# Shaping a nanobody against an ATP synthase subunit

The target is an Actinomycetaceae protein containing the N-terminal domain of the ATP synthase F1 delta/epsilon subunit.

Target sequence: MALQVSIVSRQAELFRGEATHVAIPTVTGSLGILPGRQPLLAAMQAGTVDLTLVGGGTRSIDVDEGFASVDEDEVTIVVDRQIGDQSE

Starting nanobody: QVQLQESGGGLVQAGGSLRLSCAASGRTSDILLTGWYRQAPGKERELVATILFNGHKTYADSVRGRFTIARDNAKNTVYLQMNSLNPEDTAVYYCNAVAWRSSGRGFEEYWGQGTQVTVSS

The predicted pose of the binder on its target:
């Protein structure tokens, strides 16, 4: 199973793709999202969104504050801005 | 500077339907998410449904299939259609919106005053 992930800012789409795991920097700590998760709306603090991609690769995106919406294996992450981007 | 006004609550018999409205005014073009929460007496406030700017919808498992969230952009209004109501749906329902800050970076969150829904058996 896979998550369908979109990460967007006001200016641009930062990521669209499939992942097996997404970690987000919430105000209460890092939160991992796996396929089959119950519905979630979470506030995010500045930090790193870490993706484990279908096929085994990884992607890390440094972002400012935002929020994440998860339902039926769809993950939409809205952030104020991207700070950095590291693949692998 | 977004104001949210809920309407449409009331008393309804079990099995009945209600439609809640959340009308937004002010700087509505910056709204990226609107949602409904509810709080029953003695319980924590819980998410009911959300709708994002791109149309993506989220529902709590307890209401999926019975409630429908929809948005009318021309009226800046979000609706919650509540069907097959049962007494466990009794709560104060709050409209919530998240919007981009117009003057800089970040987000602002806005809440309505709440509307009572009471479902009698």
């Amino acid at each position: 199973m896979a998550l369908q992930v979109s990460i967007v800012s006001r200016q641009a789409e930062l990521f669209r793709g499939e992942a097996t795991h997404v970690a987000i920097p919430t105000v209460t700590g890092s939160l991992g999202i796996l396929p089959g998760r119950q519905p979630l709306l979470a506030a995010m603090q500045a930090g790193t969104v870490d993706l484990t991609l279908v096929g085994g690769g990884t992607r890390s995106i440094d972002v400012d504050e935002g929020f994440a919406s998860v339902d039926e294996d769809e993950v939409t992450i809205v952030v104020d801005r991207q700070i950095g981007d590291q693949s692998e | 500077q977004v104001q949210l006004q809920e309407s449409g609550g009331g008393l309804v018999q079990a099995g009945g339907s209600l439609r809640l409205s959340c009308a937004a005014s002010g700087r509505t073009s910056d709204i990226l998410l609107t949602g409904w929460y509810r709080q029953a007496p003695g319980k924590e406030r819980e998410l009911v449904a959300t709708i994002l700017f791109n149309g993506h919808k989220t529902y709590a498992d307890s209401v999926r299939g019975r409630f429908t969230i929809a948005r009318d952009n021309a009226k800046n209004t979000v609706y919650l259609q509540m069907n097959s109501l049962n007494p466990e749906d009794t709560a104060v329902y709050y409209c919530n919106a998240v919007a981009w800050r117009s003057s800089g970076r970040g987000f602002e969150e806005y809440w309505g005053q709440g509307t009572q829904v009471t479902v009698s058996s």

The site is mostly beta strand. Target Val8, Leu41, Phe67 and Val78 offer hydrophobic surface, Ser69 and Thr76 offer hydroxyls, and charged residues include Arg10, Glu65, Asp71, Glu74 and Asp80. The nanobody meets it with all three CDR loops and a little framework. Numbering is sequential along each chain, with no antibody scheme applied.

Every structure and binding outcome here comes from prediction, and nothing has been measured. Each mutant changes only the nanobody and is compared with the current lead, the best design up to that point.

## CDR2 and CDR3 across the strands

The first mutant is Leu52His + Lys57Asn. Leu52 rests on target Thr76, while Lys57 grazes target Asp71. Against the starting design, the predicted outcome is a loss. No reliable binding pose emerges, so there are no new contacts to read, though a polar ring may be a poor substitute for leucine.

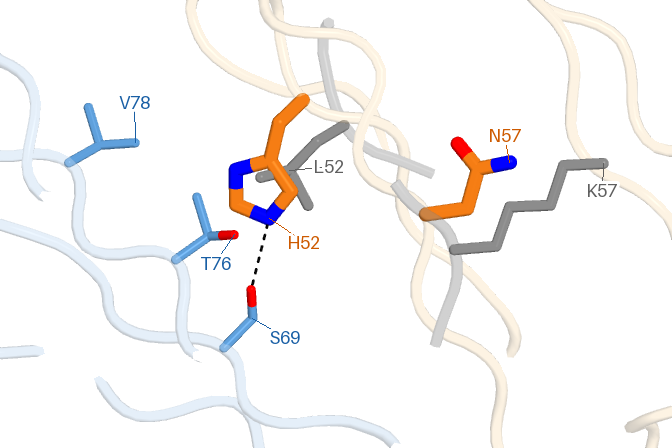
Leu52His + Lys57Asn near target Ser69, Thr76 and Val78, with old side chains in gray, new ones in orange and target residues in blue. In every panel, a dashed line is a polar contact in that particular model; the text goes by what most predictions agree on, which may be fewer bonds.

Next is Tyr59Val + Phe107Tyr. Tyr59 makes a backbone hydrogen bond to target Asp71, and Phe107 lies against target Glu65, Gly66, Phe67, Val78 and Val79. Make these changes and predicted binding goes up sharply, giving a new lead. Val59 keeps the bond, while Tyr107 touches only Glu65 and Phe67. Binder His56 gains a hydrogen bond to target Ser69 and packs on Thr76, so better seating of CDR2 may contribute.

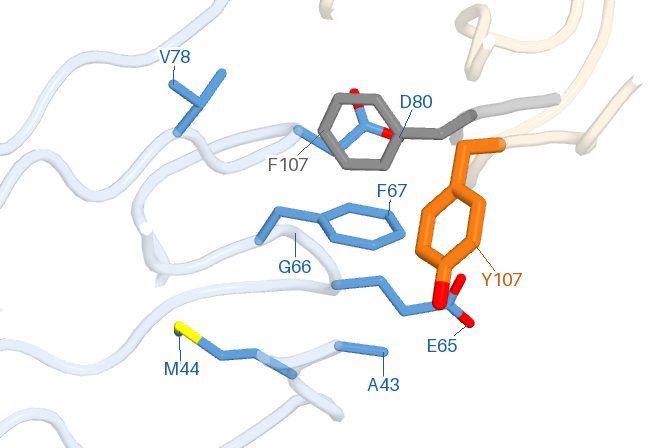
Phe107Tyr with target Glu65, Gly66, Phe67 and Val78.

In Trp100Arg + Arg101Lys, the tryptophan being replaced covers target Arg10, Val78, Val79 and Asp80, while Arg101 brushes target Arg10 and Glu65. The pair hurts predicted binding. Arg100 forms a salt bridge with Asp80 but drops the other contacts, and Lys101 finds no stable partner. One charge pair probably cannot replace a broad ring's packing.

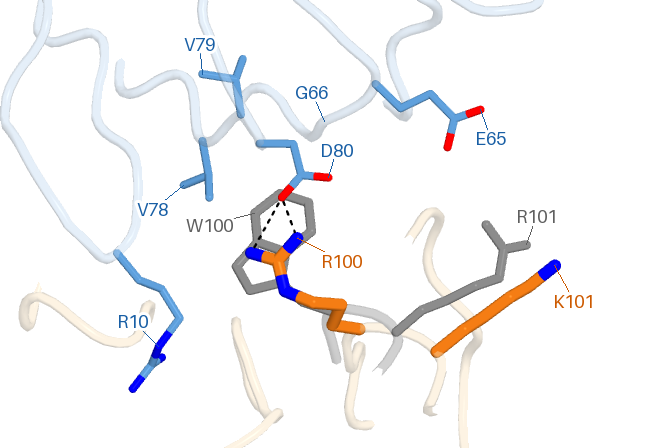
Trp100Arg + Arg101Lys with target Arg10, Val78, Val79 and Asp80.

Leu32Phe + Val59Leu alters a CDR1 leucine that now hardly reaches target Phe67, plus the valine bonded to target Asp71. Per the model, this probably boosts affinity, and it becomes the lead. Phe32 packs against target Phe67 and Val78, and Leu59 keeps the backbone bond. The larger ring plausibly fills hydrophobic space, although the two changes cannot be separated.

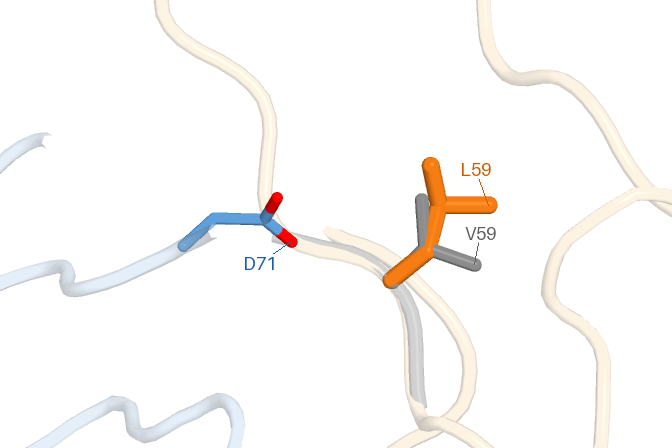
Val59Leu beside target Asp71.

## Around target Ser69 and Phe67

His56Lys + Tyr107Ile replaces a histidine that hydrogen bonds to target Ser69 and Thr76 and packs on Glu74, and a tyrosine lying on target Glu65 and Phe67. The computed outcome is a large loss. Lys56 trades the hydrogen bonds for a salt bridge to Glu74. Ile107 touches target Gly66 and Phe67 and makes a backbone bond to Glu65. Either the lost bonds or the lost aromatic ring could be responsible.

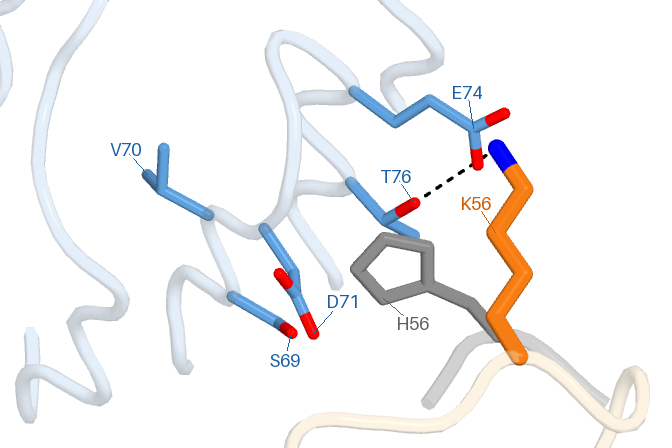
His56Lys with target Ser69, Glu74 and Thr76.

His56Arg + Arg101Trp changes the same histidine, along with the arginine skimming target Arg10 and Glu65. With these in place, modelled binding goes down. Arg56 pairs with target Glu74 but leaves Ser69 and Thr76, and Trp101 makes no lasting contact. Binder Gly106 also loses its backbone bond to target Asp80. The new charge pair apparently does not cover these losses.

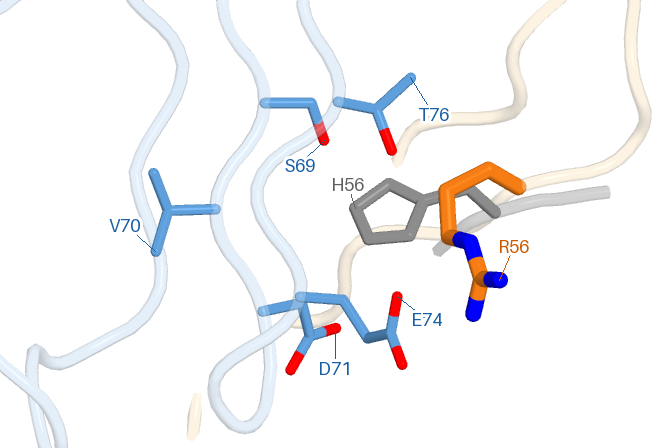
His56Arg with target Ser69, Glu74 and Thr76.

His56Thr + Tyr107Ile again removes the histidine's hydrogen bonds and the tyrosine's ring from the interface. It hurts predicted binding badly. Thr56 scarcely reaches target Glu74 and Thr76, while Ile107 contacts target Glu65 and Phe67. Both mutants with Ile107 fall heavily, which casts suspicion on it, but both also lose His56.

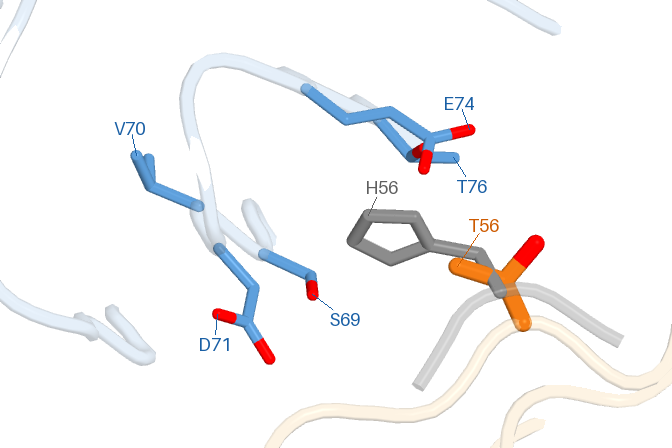
His56Thr with target Ser69, Glu74 and Thr76.

Leu52Lys + Tyr107His changes a leucine now packed on target Thr76 and Val78, and the tyrosine on target Glu65 and Phe67. The model expects much lower affinity and finds no trustworthy pose. Pushing a charge against Val78 could be costly, but there are no contacts to confirm this.

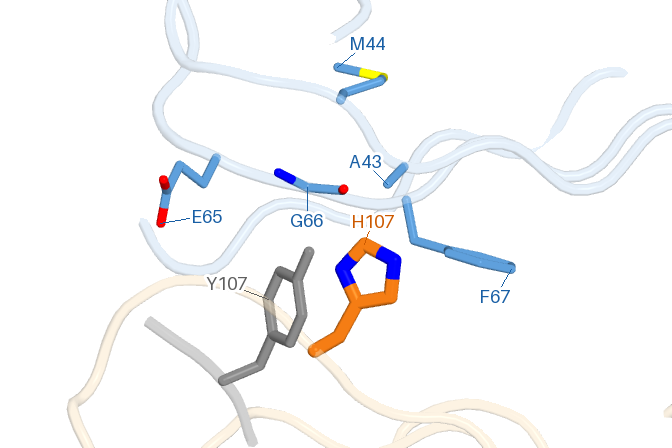
Tyr107His near target Glu65, Gly66 and Phe67.

Leu59Gly + Tyr107His pairs that same tyrosine change with removal of the side chain from the residue bonded to target Asp71. The predicted outcome is a wash, and the lead stands. Gly59 keeps the backbone bond, and His107 packs on target Glu65 and Phe67 while hydrogen bonding to Glu65. Histidine seems an acceptable ring here, which points to Lys52 as the previous mutant's problem.

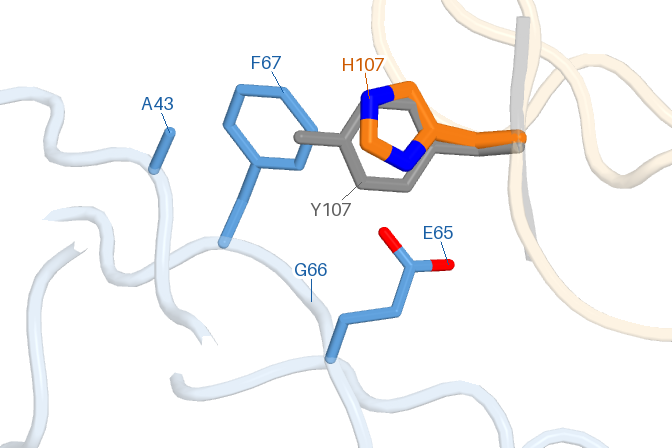
Tyr107His with target Glu65, Gly66 and Phe67.

## The flanks of the site

In Thr58Ile + Arg105Pro, the original threonine hydrogen bonds to target Ser69 and touches Pro39 and Asp71. The arginine pairs with target Asp64 but sits close to the like charge of Arg81. Swap both and predicted binding stays put, so neither is kept. Ile58 packs on target Leu41 and Ser69, while Pro105 makes only glancing contact. New packing and relief from repulsion may offset the lost polar bonds.

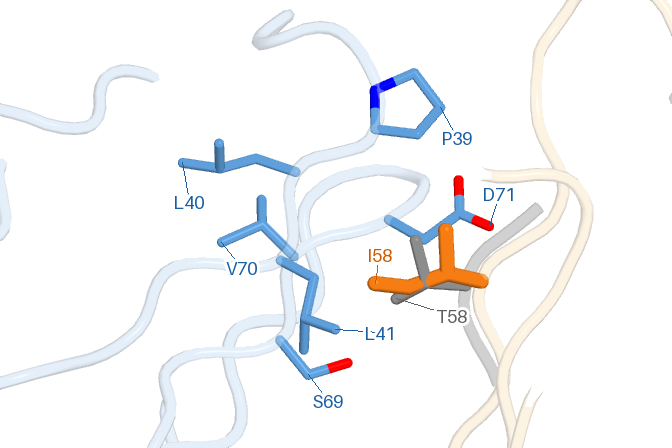
Thr58Ile with target Pro39, Leu41, Ser69 and Asp71.

Phe53Trp + Leu59Pro changes the ring on target Val8 and Val78 and the residue bonded to target Asp71. This combination hurts modelled binding. Trp53 touches the same two valines, but Pro59 loses the bond. Proline has no backbone NH to donate, a likely reason since tyrosine, valine, leucine and glycine all hold that bond.

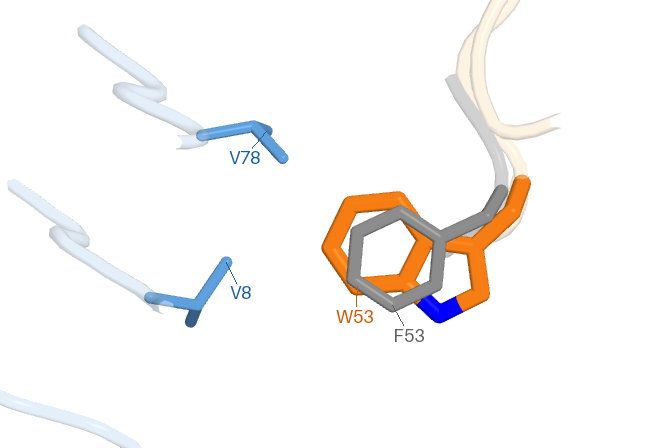
Phe53Trp with target Val8 and Val78.

Phe32Leu + Gly106Asp replaces the ring on target Phe67 and Val78 and the glycine whose backbone bonds to target Asp80. Per the model, affinity probably drops a long way. Leu32 reaches only Phe67, and Asp106 loses the bond. Besides the reduced packing, an aspartate near target Glu65 and Asp80 may be repelled.

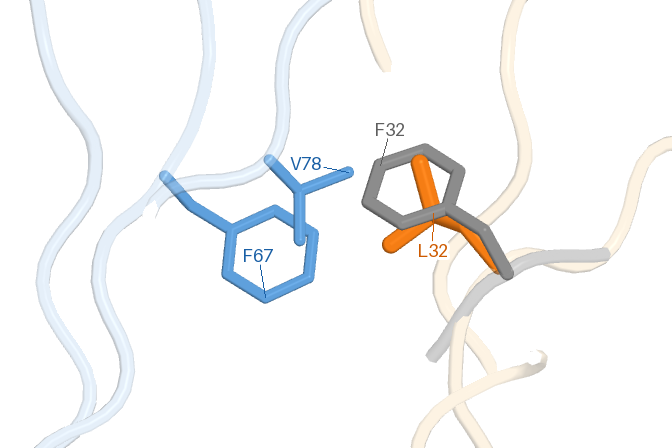
Phe32Leu with target Phe67 and Val78.

## Target Glu74, Val79 and Leu41

His56Lys + Leu59Val revisits the histidine bonded to target Ser69 and Thr76 and the leucine bonded to target Asp71. The predicted outcome is a gain, and this is the new lead. This time Lys56 hydrogen bonds to Ser69 and the backbone of target Glu74, and packs on Glu74 and Thr76. Val59 keeps its bond. Lysine can evidently fit here, which makes Ile107 the likelier cause of the earlier Lys56 mutant's loss.

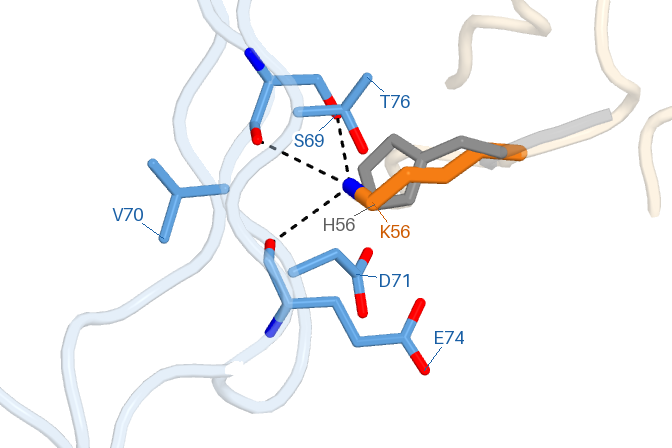
His56Lys with target Ser69, Glu74 and Thr76.

Lys56Ser + Trp100Asp replaces that lysine and the tryptophan spanning target Arg10, Val78, Val79 and Asp80. Make both changes and expected binding plunges. Ser56 just grazes target Thr76. Asp100 forms a salt bridge with Arg10 but sits near the like charge of Asp80 and gives up the valines. Both side chains are probably too small for their sites.

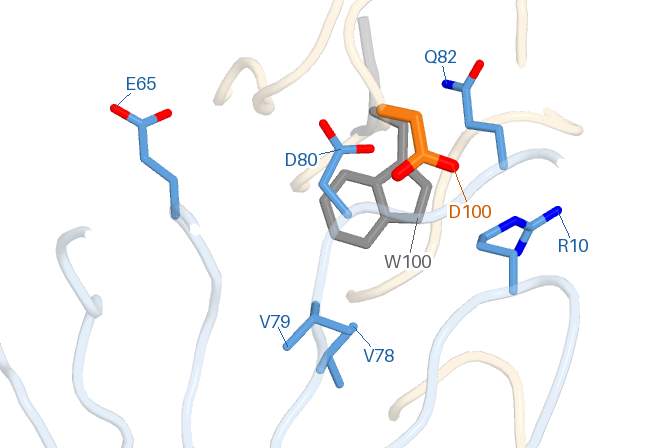
Trp100Asp with target Arg10, Val78, Val79 and Asp80.

Trp100Tyr alone puts a different aromatic in place of the tryptophan on those four target residues. It hurts predicted binding severely. Tyr100 retains Arg10, Val78 and Asp80 but misses Val79, and binder Leu52 and Lys56 lose contacts with target Val78 and Ser69, respectively. This single change shows that tryptophan matters to the prediction, probably because its wider ring helps seat the whole interface.

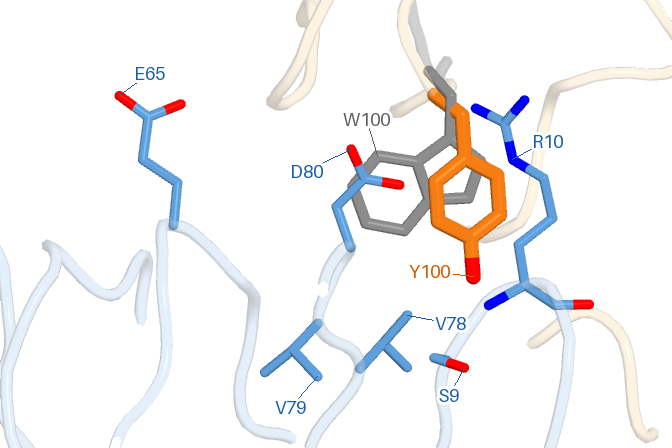
Trp100Tyr with target Arg10, Val78, Val79 and Asp80.

Thr58Leu changes a threonine whose remaining contact is a hydrogen bond to target Ser69. Per the model, it probably boosts affinity, and it takes the lead. Leu58 packs on target Pro39, Leu40, Leu41 and Asp71, while binder Lys56 trades its hydrogen bonds for a salt bridge to target Glu74. Broader hydrophobic contact likely outweighs the lost bonds. The earlier isoleucine reached less of this patch and came with a second change.

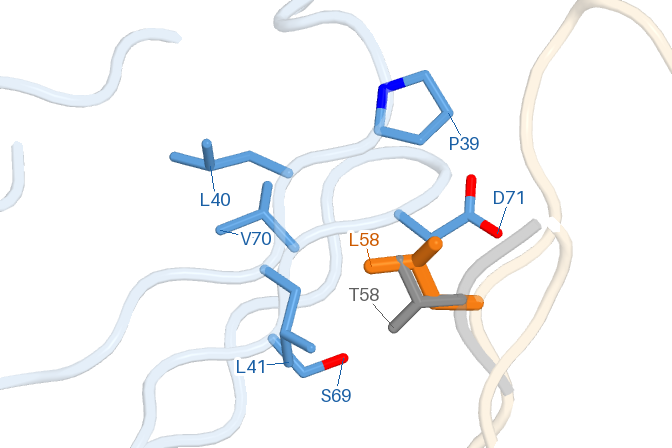
Thr58Leu with target Pro39, Leu40, Leu41 and Asp71.

## What the target wants

The best design overall carries Leu32Phe + His56Lys + Thr58Leu + Tyr59Val + Phe107Tyr. It is predicted to bind far better than the start, with a confidently modelled interface.

Final nanobody: QVQLQESGGGLVQAGGSLRLSCAASGRTSDIFLTGWYRQAPGKERELVATILFNGKKLVADSVRGRFTIARDNAKNTVYLQMNSLNPEDTAVYYCNAVAWRSSGRGYEEYWGQGTQVTVSS

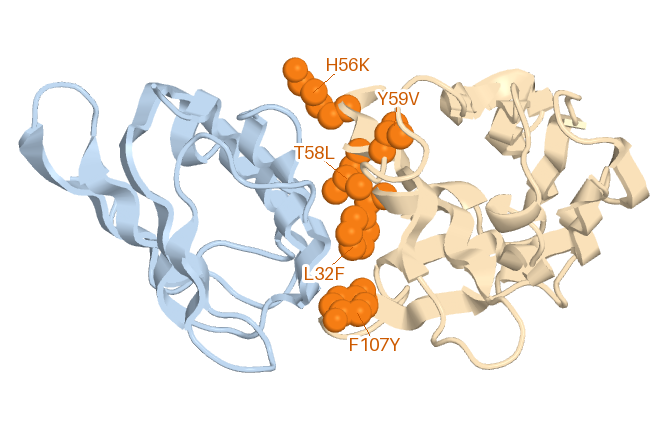
The final complex, with the target in pale blue, the nanobody in pale orange and side chains that differ from the start as orange spheres.

The predictions favor broad hydrophobic coverage. The clearest cases, each tested alone, are binder Trp100 across target Arg10 and Val78 to Asp80, and binder Leu58 on target Pro39 to Leu41. Paired changes also support binder Phe32 and Leu52 near target Val78, and a ring such as tyrosine or histidine at binder position 107 against target Glu65 and Phe67.

At the polar edge, they favor lysine or histidine at binder position 56, reaching target Glu74 or Ser69. Backbone bonds from binder Val59 to target Asp71 and from binder Gly106 to target Asp80 also appear worth preserving.

Above all, the predictions argue against replacing Trp100, even with tyrosine or a residue that gains a salt bridge. Less certainly, they disfavor polar or charged residues at binder position 52, short side chains or arginine at 56, proline at 59, aspartate at 106 and isoleucine at 107.